# Exploring a minibinder's interface, one edit at a time

The target is the DUF4351 domain-containing protein from Chloroflexaceae bacterium.

Target sequence: MELTTMWTEEGKKAGRVEGRVETTLHLTQRLLQNRLGTLPADLEAQLAQCSFNQLTMLAEALLHFTSQADLRAWLLANPPAAPSNGHTNGVV

Starting binder, the first reference: MSKKERREKVRNLVDDISVILEEKSKNYSEKIQKLAIEASLELLEAFFKYGSSKKFLKKLIKLKEKVENDDKAPENAKELVEKVVN

Modelled complex:
């Protein structure tokens, strides 16, 4: 899991292709840290795997968080996932 | 100022405005806090379209000043942002 960030495609390391997801992640992290304090590395790593849509959903959900345990529970319920959208639920 | 420098400034303004709205919204109802977050997400979306625009930069400078100086900004966050992005 942690090693996967080393294997993100080289284009994403170019800075110019860091875009929507990376900028959204940075904003969401600032909002979470403002509300919950410094986040542990395992939560930060999970956040870094979220899609743009997951991060925007998280930005709205964070209003209900009172502790880092709420963030952890949210990530368990909304795992960072990008299975194909070939629209088969459950790989059908 | 270069286009790259402008885009970085615009991104920082979007982030700053969003954090200010979040901080001030804590004094308001959950409904207002949600609307403030939604307004910040609209600004983020606008950054992807207009992040290098001189006009957008100028609007964000004014918006930041307005939200800094008005503790009621969260109540009107969606309206304030829509005026900047439209």
């Amino acid at each position: 899991m942690e090693l996967t960030t080393m294997w993100t495609e080289e284009g994403k390391k170019a800075g110019r292709v860091e875009g929507r997801v990376e900028t959204t992640l940075h904003l969401t992290q600032r909002l979470l840290q403002n509300r919950l304090g410094t986040l542990p590395a395992d939560l930060e790593a999970q956040l870094a795997q979220c899609s743009f849509n997951q991060l925007t959903m998280l930005a709205e959900a964070l209003l209900h968080f009172t502790s880092q345990a709420d963030l952890r529970a949210w990530l368990l319920a909304n795992p960072p996932a990008a299975p194909s959208n070939g629209h088969t639920n459950g790989v059908v | 100022m270069s286009k790259k420098e402008r885009r970085e400034k615009v991104r920082n303004l979007v982030d700053d405005i969003s954090v200010i709205l979040e901080e001030k919204s804590k004094n308001y109802s959950e409904k207002i806090q949600k609307l403030a977050i939604e307004a910040s997400l609209e600004l983020l979306e606008a950054f992807f379209k207009y992040g290098s625009s001189k006009k957008f930069l100028k609007k964000l400078i004014k918006l930041k000043e307005k939200v800094e100086n008005d503790d009621k900004a969260p109540e009107n966050a969606k309206e304030l942002v829509e005026k900047v992005v439209n």

All structures and outcomes here are computed predictions, untested by experiment.

## 1. Leu44→Phe

Does Leu44→Phe, in the binder's second helix, reduce affinity for the target?

Result: Yes, predicted affinity decreases, so leucine stays. Leu44 rests against the target's Thr24 and Leu27, whereas the mutant cannot be placed reliably. The aromatic ring may be too bulky for this spot.

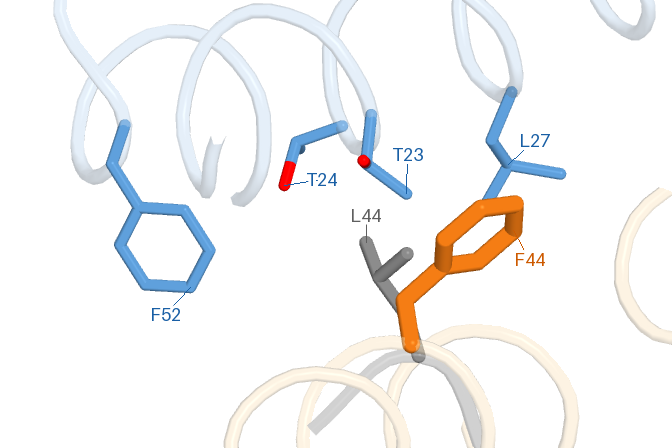
Leu44→Phe near target Thr23, Thr24, Leu27 and Phe52, with the old side chain gray, the new one orange and target residues blue. In every panel, a dashed line is a polar contact in that particular model; the text counts only contacts that most of the models share.

## 2. Glu30→Arg

Can you tell whether Glu30→Arg, in the second helix, damages the interface?

Result: Binding is predicted to hold, and the reference is unchanged. Both side chains hydrogen-bond to the target's His64, and arginine also leans against it. This position appears to tolerate either charge.

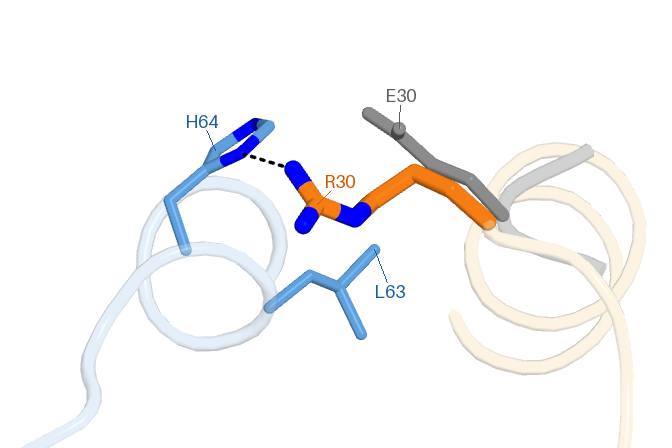
Glu30→Arg beside target Leu63 and His64, with the old binder laid onto the new pose.

## 3. Asp16→Trp

Would you expect Asp16→Trp, in the first helix, to loosen the binder's hold?

Result: Yes, the modelled hold loosens greatly, and the edit is dropped. Asp16 forms a salt bridge with the target's Arg30, which a large, neutral tryptophan cannot do. That may be why no dependable binding arrangement emerges.

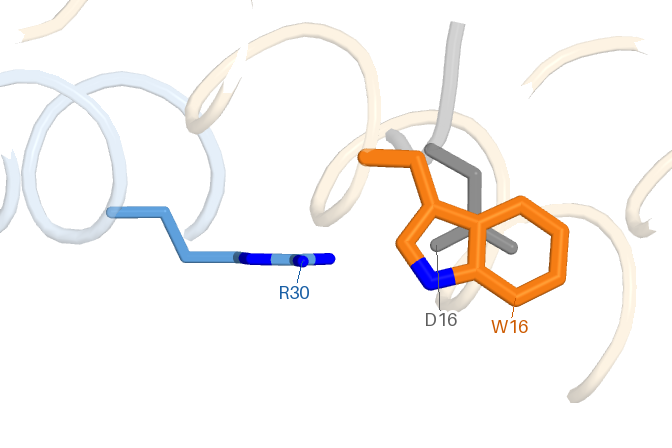
Asp16→Trp near target Arg30, with the mutant laid onto the reference pose.

## 4. Glu23→Asp

Is Glu23→Asp, in the first helix, bad news for binding?

Result: Yes, predicted binding suffers badly, so glutamate stays. Glu23 hydrogen-bonds to the target's Asn34, while the mutant's placement is uncertain. Aspartate has the same charge but is one carbon shorter, suggesting that reach matters.

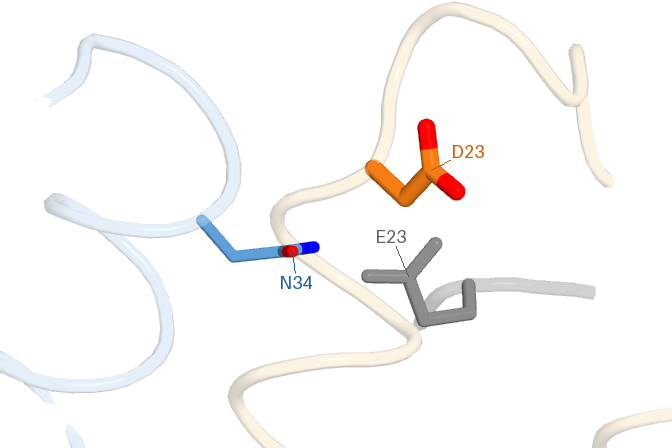
Glu23→Asp near target Asn34, with the mutant laid onto the reference pose.

## 5. Phe48→Asn

How does Phe48→Asn, in the second helix, alter recognition of the target?

Result: Predicted recognition is about the same, and the edit is not kept. Phe48 touches the target's Arg20 and Thr23, while asparagine retains only Arg20. New packing elsewhere, of binder Asp15 against target Leu27 and binder Glu23 against target Asn34, may compensate.

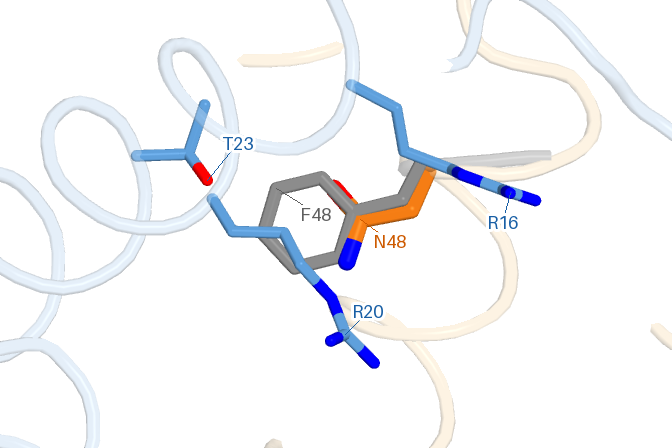
Phe48→Asn near target Arg16, Arg20 and Thr23, with the old binder laid onto the new pose.

## 6. Asp15→Glu

Does Asp15→Glu, in the first helix, strengthen binding?

Result: Yes, predicted binding strengthens, and this mutant becomes the reference. Asp15 hydrogen-bonds to the target's His26 and lies against Arg30. Glutamate keeps both contacts, adds packing with His26 and Leu27, and forms a salt bridge with Arg30. Its extra carbon probably brings the negative charge within reach of the arginine.

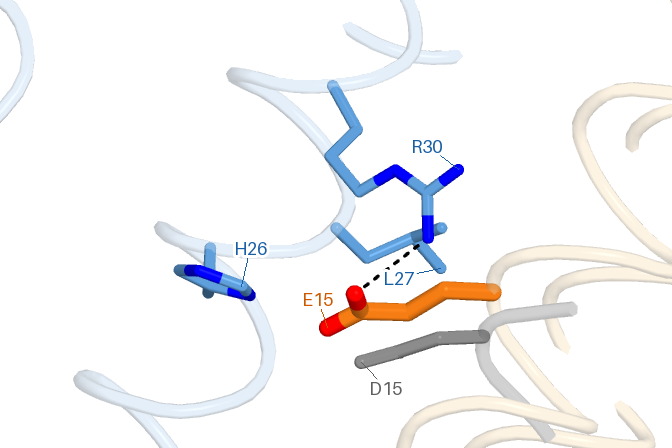
Asp15→Glu beside target His26, Leu27 and Arg30.

## 7. Ile37→Glu

Does Ile37→Glu, in the second helix, reduce the binder's affinity?

Result: Yes, predicted affinity falls sharply, so isoleucine stays. Ile37 nestles against the target's Ala59, Glu60 and Leu63, but the mutant finds no convincing fit. A negative charge is probably unwelcome beside two nonpolar side chains and another acid.

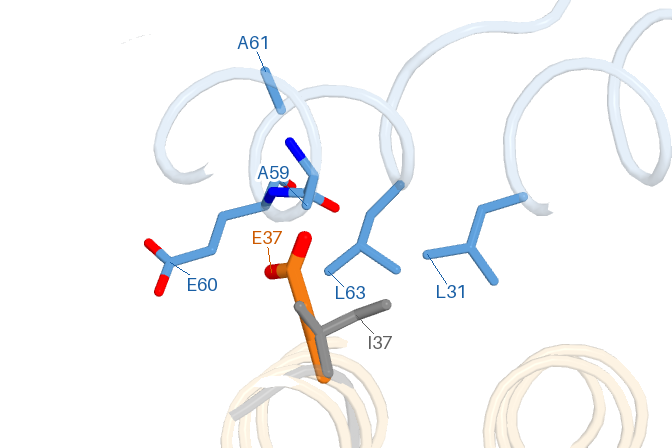
Ile37→Glu near target Ala59, Glu60 and Leu63, with the mutant laid onto the reference pose.

## 8. Glu15→Met

Can you tell whether Glu15→Met damages the interface?

Result: Binding is predicted to suffer, so Glu15 remains. Glutamate engages the target's His26, Leu27 and Arg30. The mutant docks differently, with methionine against target Thr56 and Ala59. Methionine offers length without an acidic group, so the lost polar contacts may have helped orient the binder.

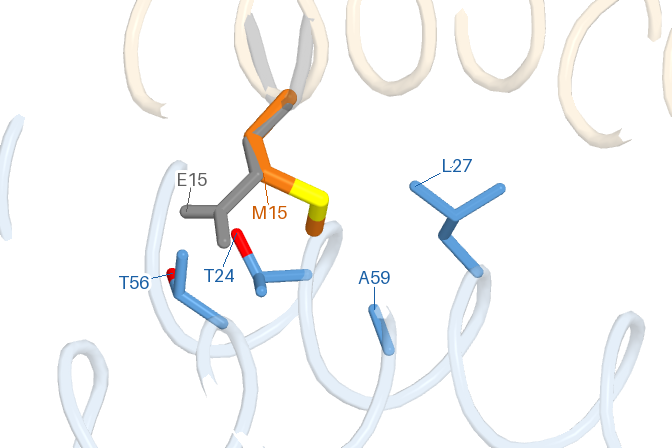
Glu15→Met with target Thr24, Leu27, Thr56 and Ala59, the old binder laid onto the new pose.

## 9. Glu22→Tyr

Would you expect Glu22→Tyr, in the first helix, to loosen the hold?

Result: No, the modelled hold tightens, making this the new reference. Glu22 touches the target's Leu31, hydrogen-bonds to Asn34 and forms a salt bridge with Arg35. Tyrosine lies against all three, reaches Leu62 and Leu63, and hydrogen-bonds to Arg35. Broader packing seems to outweigh the lost charge pair.

Elsewhere on the binder, Lys26 gains a hydrogen bond to target Asn34, and Ser18 gains contact with target Leu27 as Leu44 loses it.

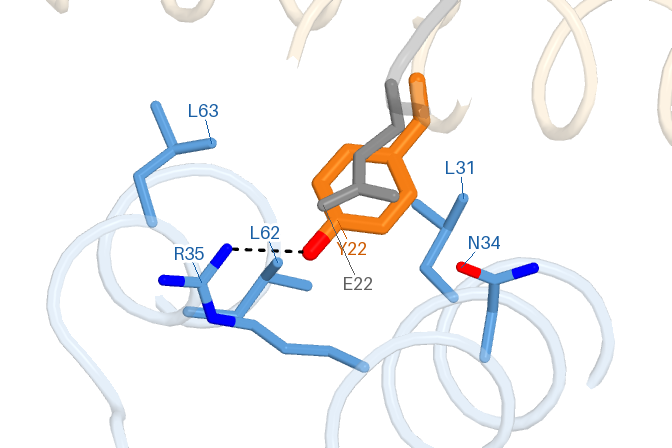
Glu22→Tyr among target Leu31, Asn34, Arg35, Leu62 and Leu63.

## 10. Ser18→Gln

Is Ser18→Gln, in the first helix, bad news for binding?

Result: Yes, predicted binding suffers greatly, so serine stays. Either residue touches the target's Leu27, but in the mutant, binder Tyr22 and Lys26 both lose contact with target Asn34. The longer side chain may disturb how the helix settles.

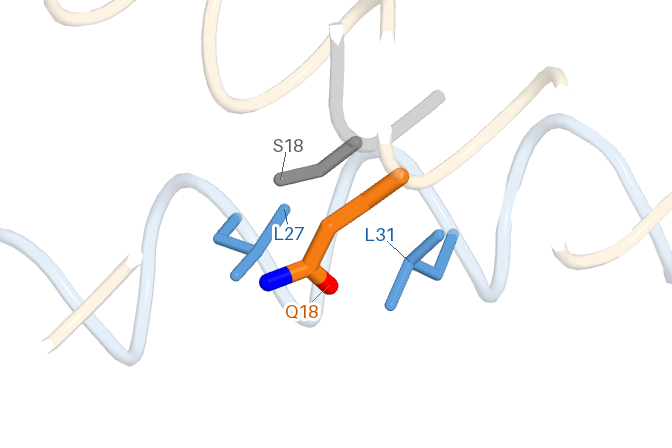
Ser18→Gln beside target Leu27 and Leu31.

## 11. Phe48→Tyr

How does Phe48→Tyr alter recognition of the target?

Result: Predicted recognition worsens, and the reference stands. The ring stays against the target's Arg20 but trades Thr23 for Arg16. Packing is also lost between binder Glu15 and target Arg30, and between binder Tyr22 and target Leu63. Accommodating the added hydroxyl may shift the wider interface.

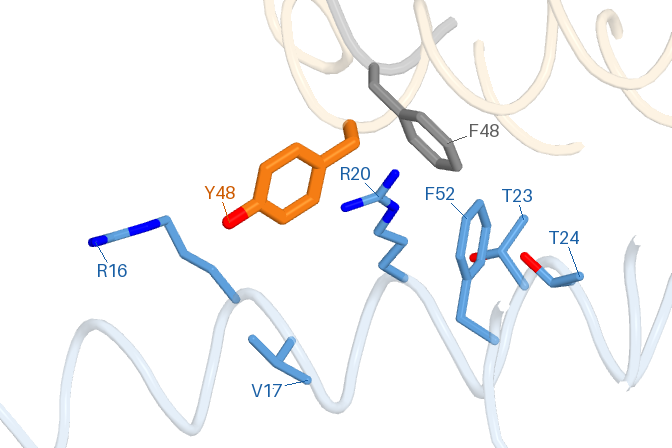
Phe48→Tyr near target Arg16, Arg20 and Thr23.

## 12. Phe48→Met

Does Phe48→Met strengthen binding?

Result: No, predicted binding gets much weaker, and the edit is dropped. Methionine keeps the target's Arg20 and loses Thr23, but asparagine did that harmlessly in the starting binder. Losses elsewhere may matter more: binder Glu45 gives up its salt bridge to target Arg20, and binder Glu15 and Tyr22 lose packing with target Arg30 and Leu63, respectively.

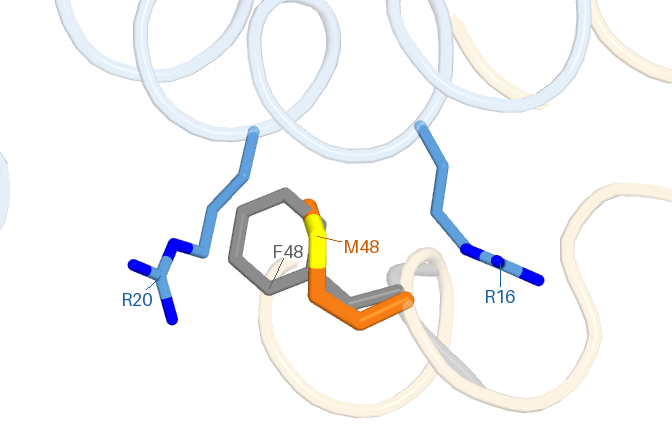
Phe48→Met near target Arg16 and Arg20, with the old binder laid onto the new pose.

## 13. Glu45→Asp

Does Glu45→Asp, in the second helix, reduce affinity?

Result: Yes, computed affinity decreases, so glutamate stays. Both acids form a salt bridge with the target's Arg20, but the shorter one may pull the binder out of position. In keeping with that, binder Glu15, Tyr22 and Phe48 lose packing with target Arg30, Arg35 and Thr23, respectively.

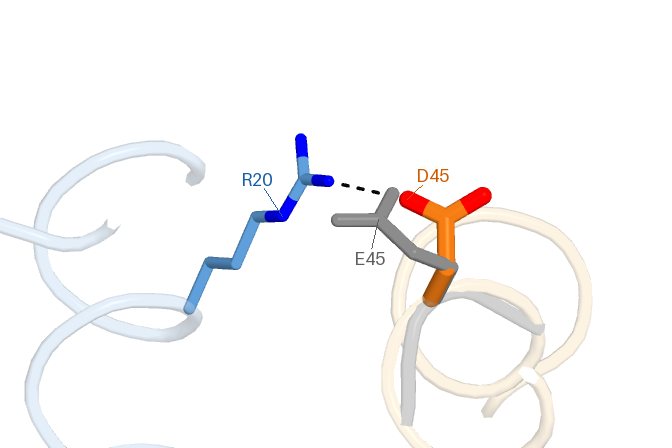
Glu45→Asp beside target Arg20, with the old binder laid onto the new pose.

## 14. Phe48→His

Can you tell whether Phe48→His damages the interface?

Result: Binding is predicted to benefit, and this mutant becomes the reference. Histidine preserves the packing against the target's Arg20 and Thr23, adds Gly19 and hydrogen-bonds to Thr23. Binder Leu44 also regains target Leu27. A compact ring that can hydrogen-bond may be what suits this site, as none of the other residues tried here combines both features.

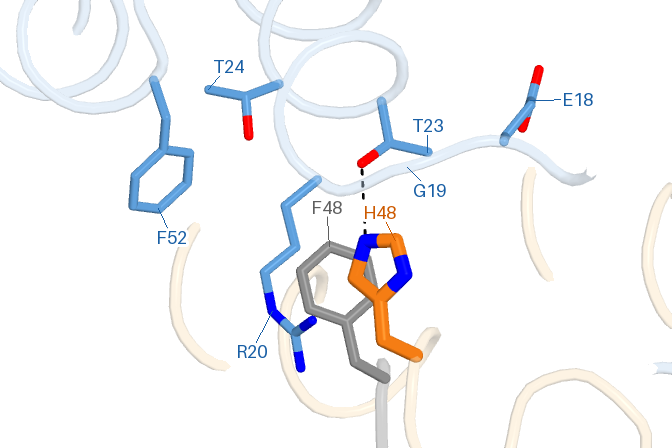
Phe48→His near target Gly19, Arg20 and Thr23.

## 15. Glu23→Asp

Would you expect Glu23→Asp to loosen the current reference's hold?

Result: Yes, the modelled hold loosens, so Glu23 stays. Glutamate both hydrogen-bonds to the target's Asn34 and rests against it, while aspartate manages only the bond. The penalty is milder than in the starting binder, but again points to a need for length.

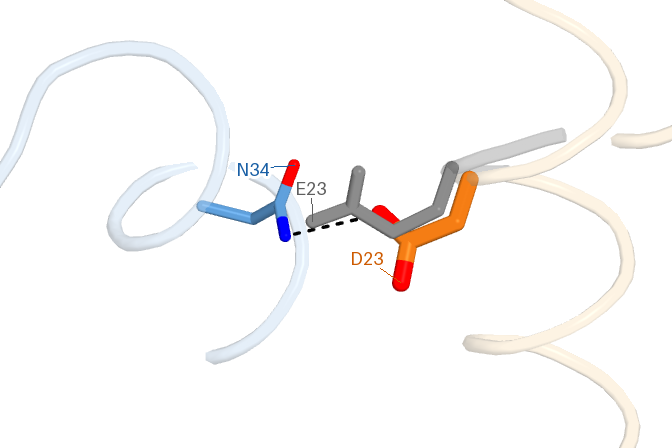
Glu23→Asp beside target Asn34.

## 16. Lys26→Leu

Is Lys26→Leu, in the first helix, bad news for binding?

Result: No, predicted binding improves, and the edit joins the reference. Lysine hydrogen-bonds to the target's Asn34, whereas leucine only grazes Arg35, so the contacts do not explain the gain. Removing a positive charge near that arginine might help.

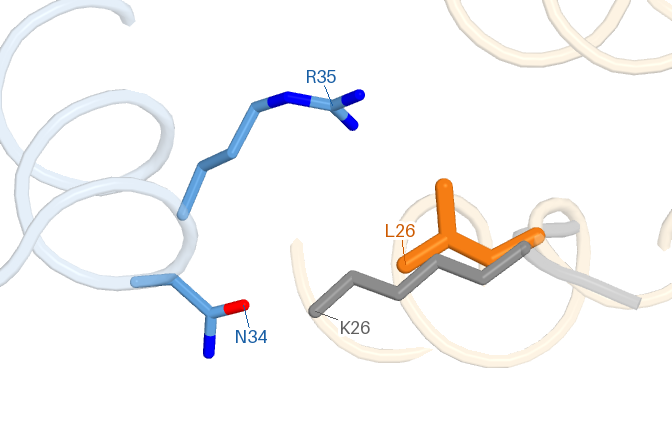
Lys26→Leu near target Asn34 and Arg35.

## 17. Val19→Phe

How does Val19→Phe, in the first helix, alter recognition of the target?

Result: Predicted recognition becomes far worse, so valine stays. Val19 touches the target's Arg30, and phenylalanine additionally reaches Leu31 and Asn34. However, binder Tyr22 loses packing with target Asn34 and Arg35, and binder Glu23 loses its hydrogen bond to Asn34. The ring appears to make its contacts by crowding out its neighbours.

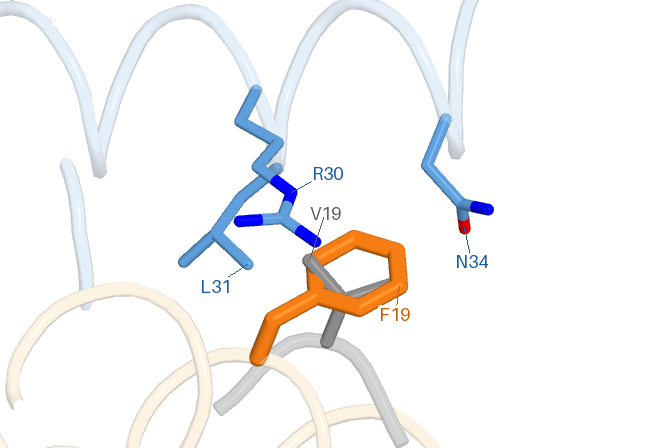
Val19→Phe beside target Arg30, Leu31 and Asn34.

## 18. Asp16→Gln

Does Asp16→Gln strengthen binding?

Result: No, predicted binding is much weaker, and aspartate stays. The salt bridge with the target's Arg30 dwindles to a faint contact. Since glutamine and tryptophan both fare badly despite their different shapes, the negative charge is probably what counts.

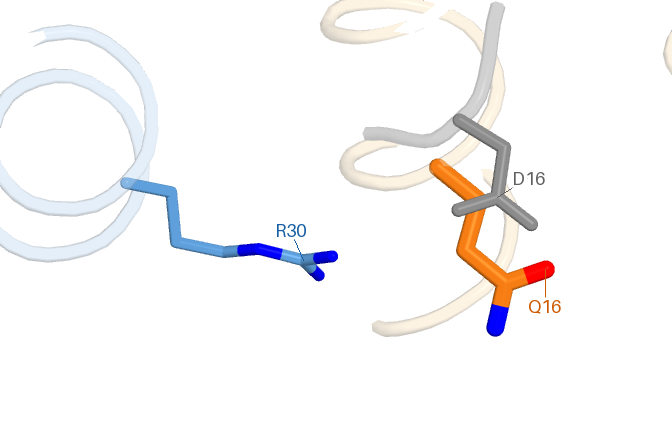
Asp16→Gln beside target Arg30.

## What this target wants

The best design overall carries Asp15→Glu, Glu22→Tyr, Lys26→Leu and Phe48→His. It is predicted to bind far better than the starting binder, with a confidently modelled interface.

Final sequence: MSKKERREKVRNLVEDISVILYEKSLNYSEKIQKLAIEASLELLEAFHKYGSSKKFLKKLIKLKEKVENDDKAPENAKELVEKVVN

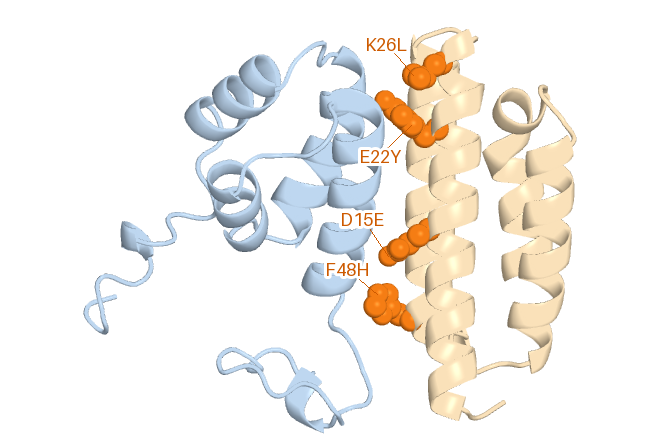
The whole final complex, with the target pale blue, the binder pale orange and side chains that differ from the start as orange spheres.

On the binder's first helix, the predictions favor two acids, Glu15 and Asp16, paired with the target's Arg30. They also favor tyrosine at 22, spanning target Leu31, Arg35, Leu62 and Leu63, and a glutamate at 23 long enough to lie against target Asn34. Leucine is preferred to lysine at 26, for unclear reasons.

On the second helix, they favor nonpolar Ile37 against target Ala59 and Leu63, and Leu44 against target Thr24 and Leu27. Glu45 supplies a long acid for target Arg20, and His48 a compact, hydrogen-bonding ring for target Thr23.

The predictions argue against neutralising the acids at binder positions 15 and 16, shortening those at 23 and 45, placing an acid at 37, using tyrosine or methionine at 48, or adding bulk at 18, 19 or 44. Judge each new contact alongside what it costs the rest of the interface.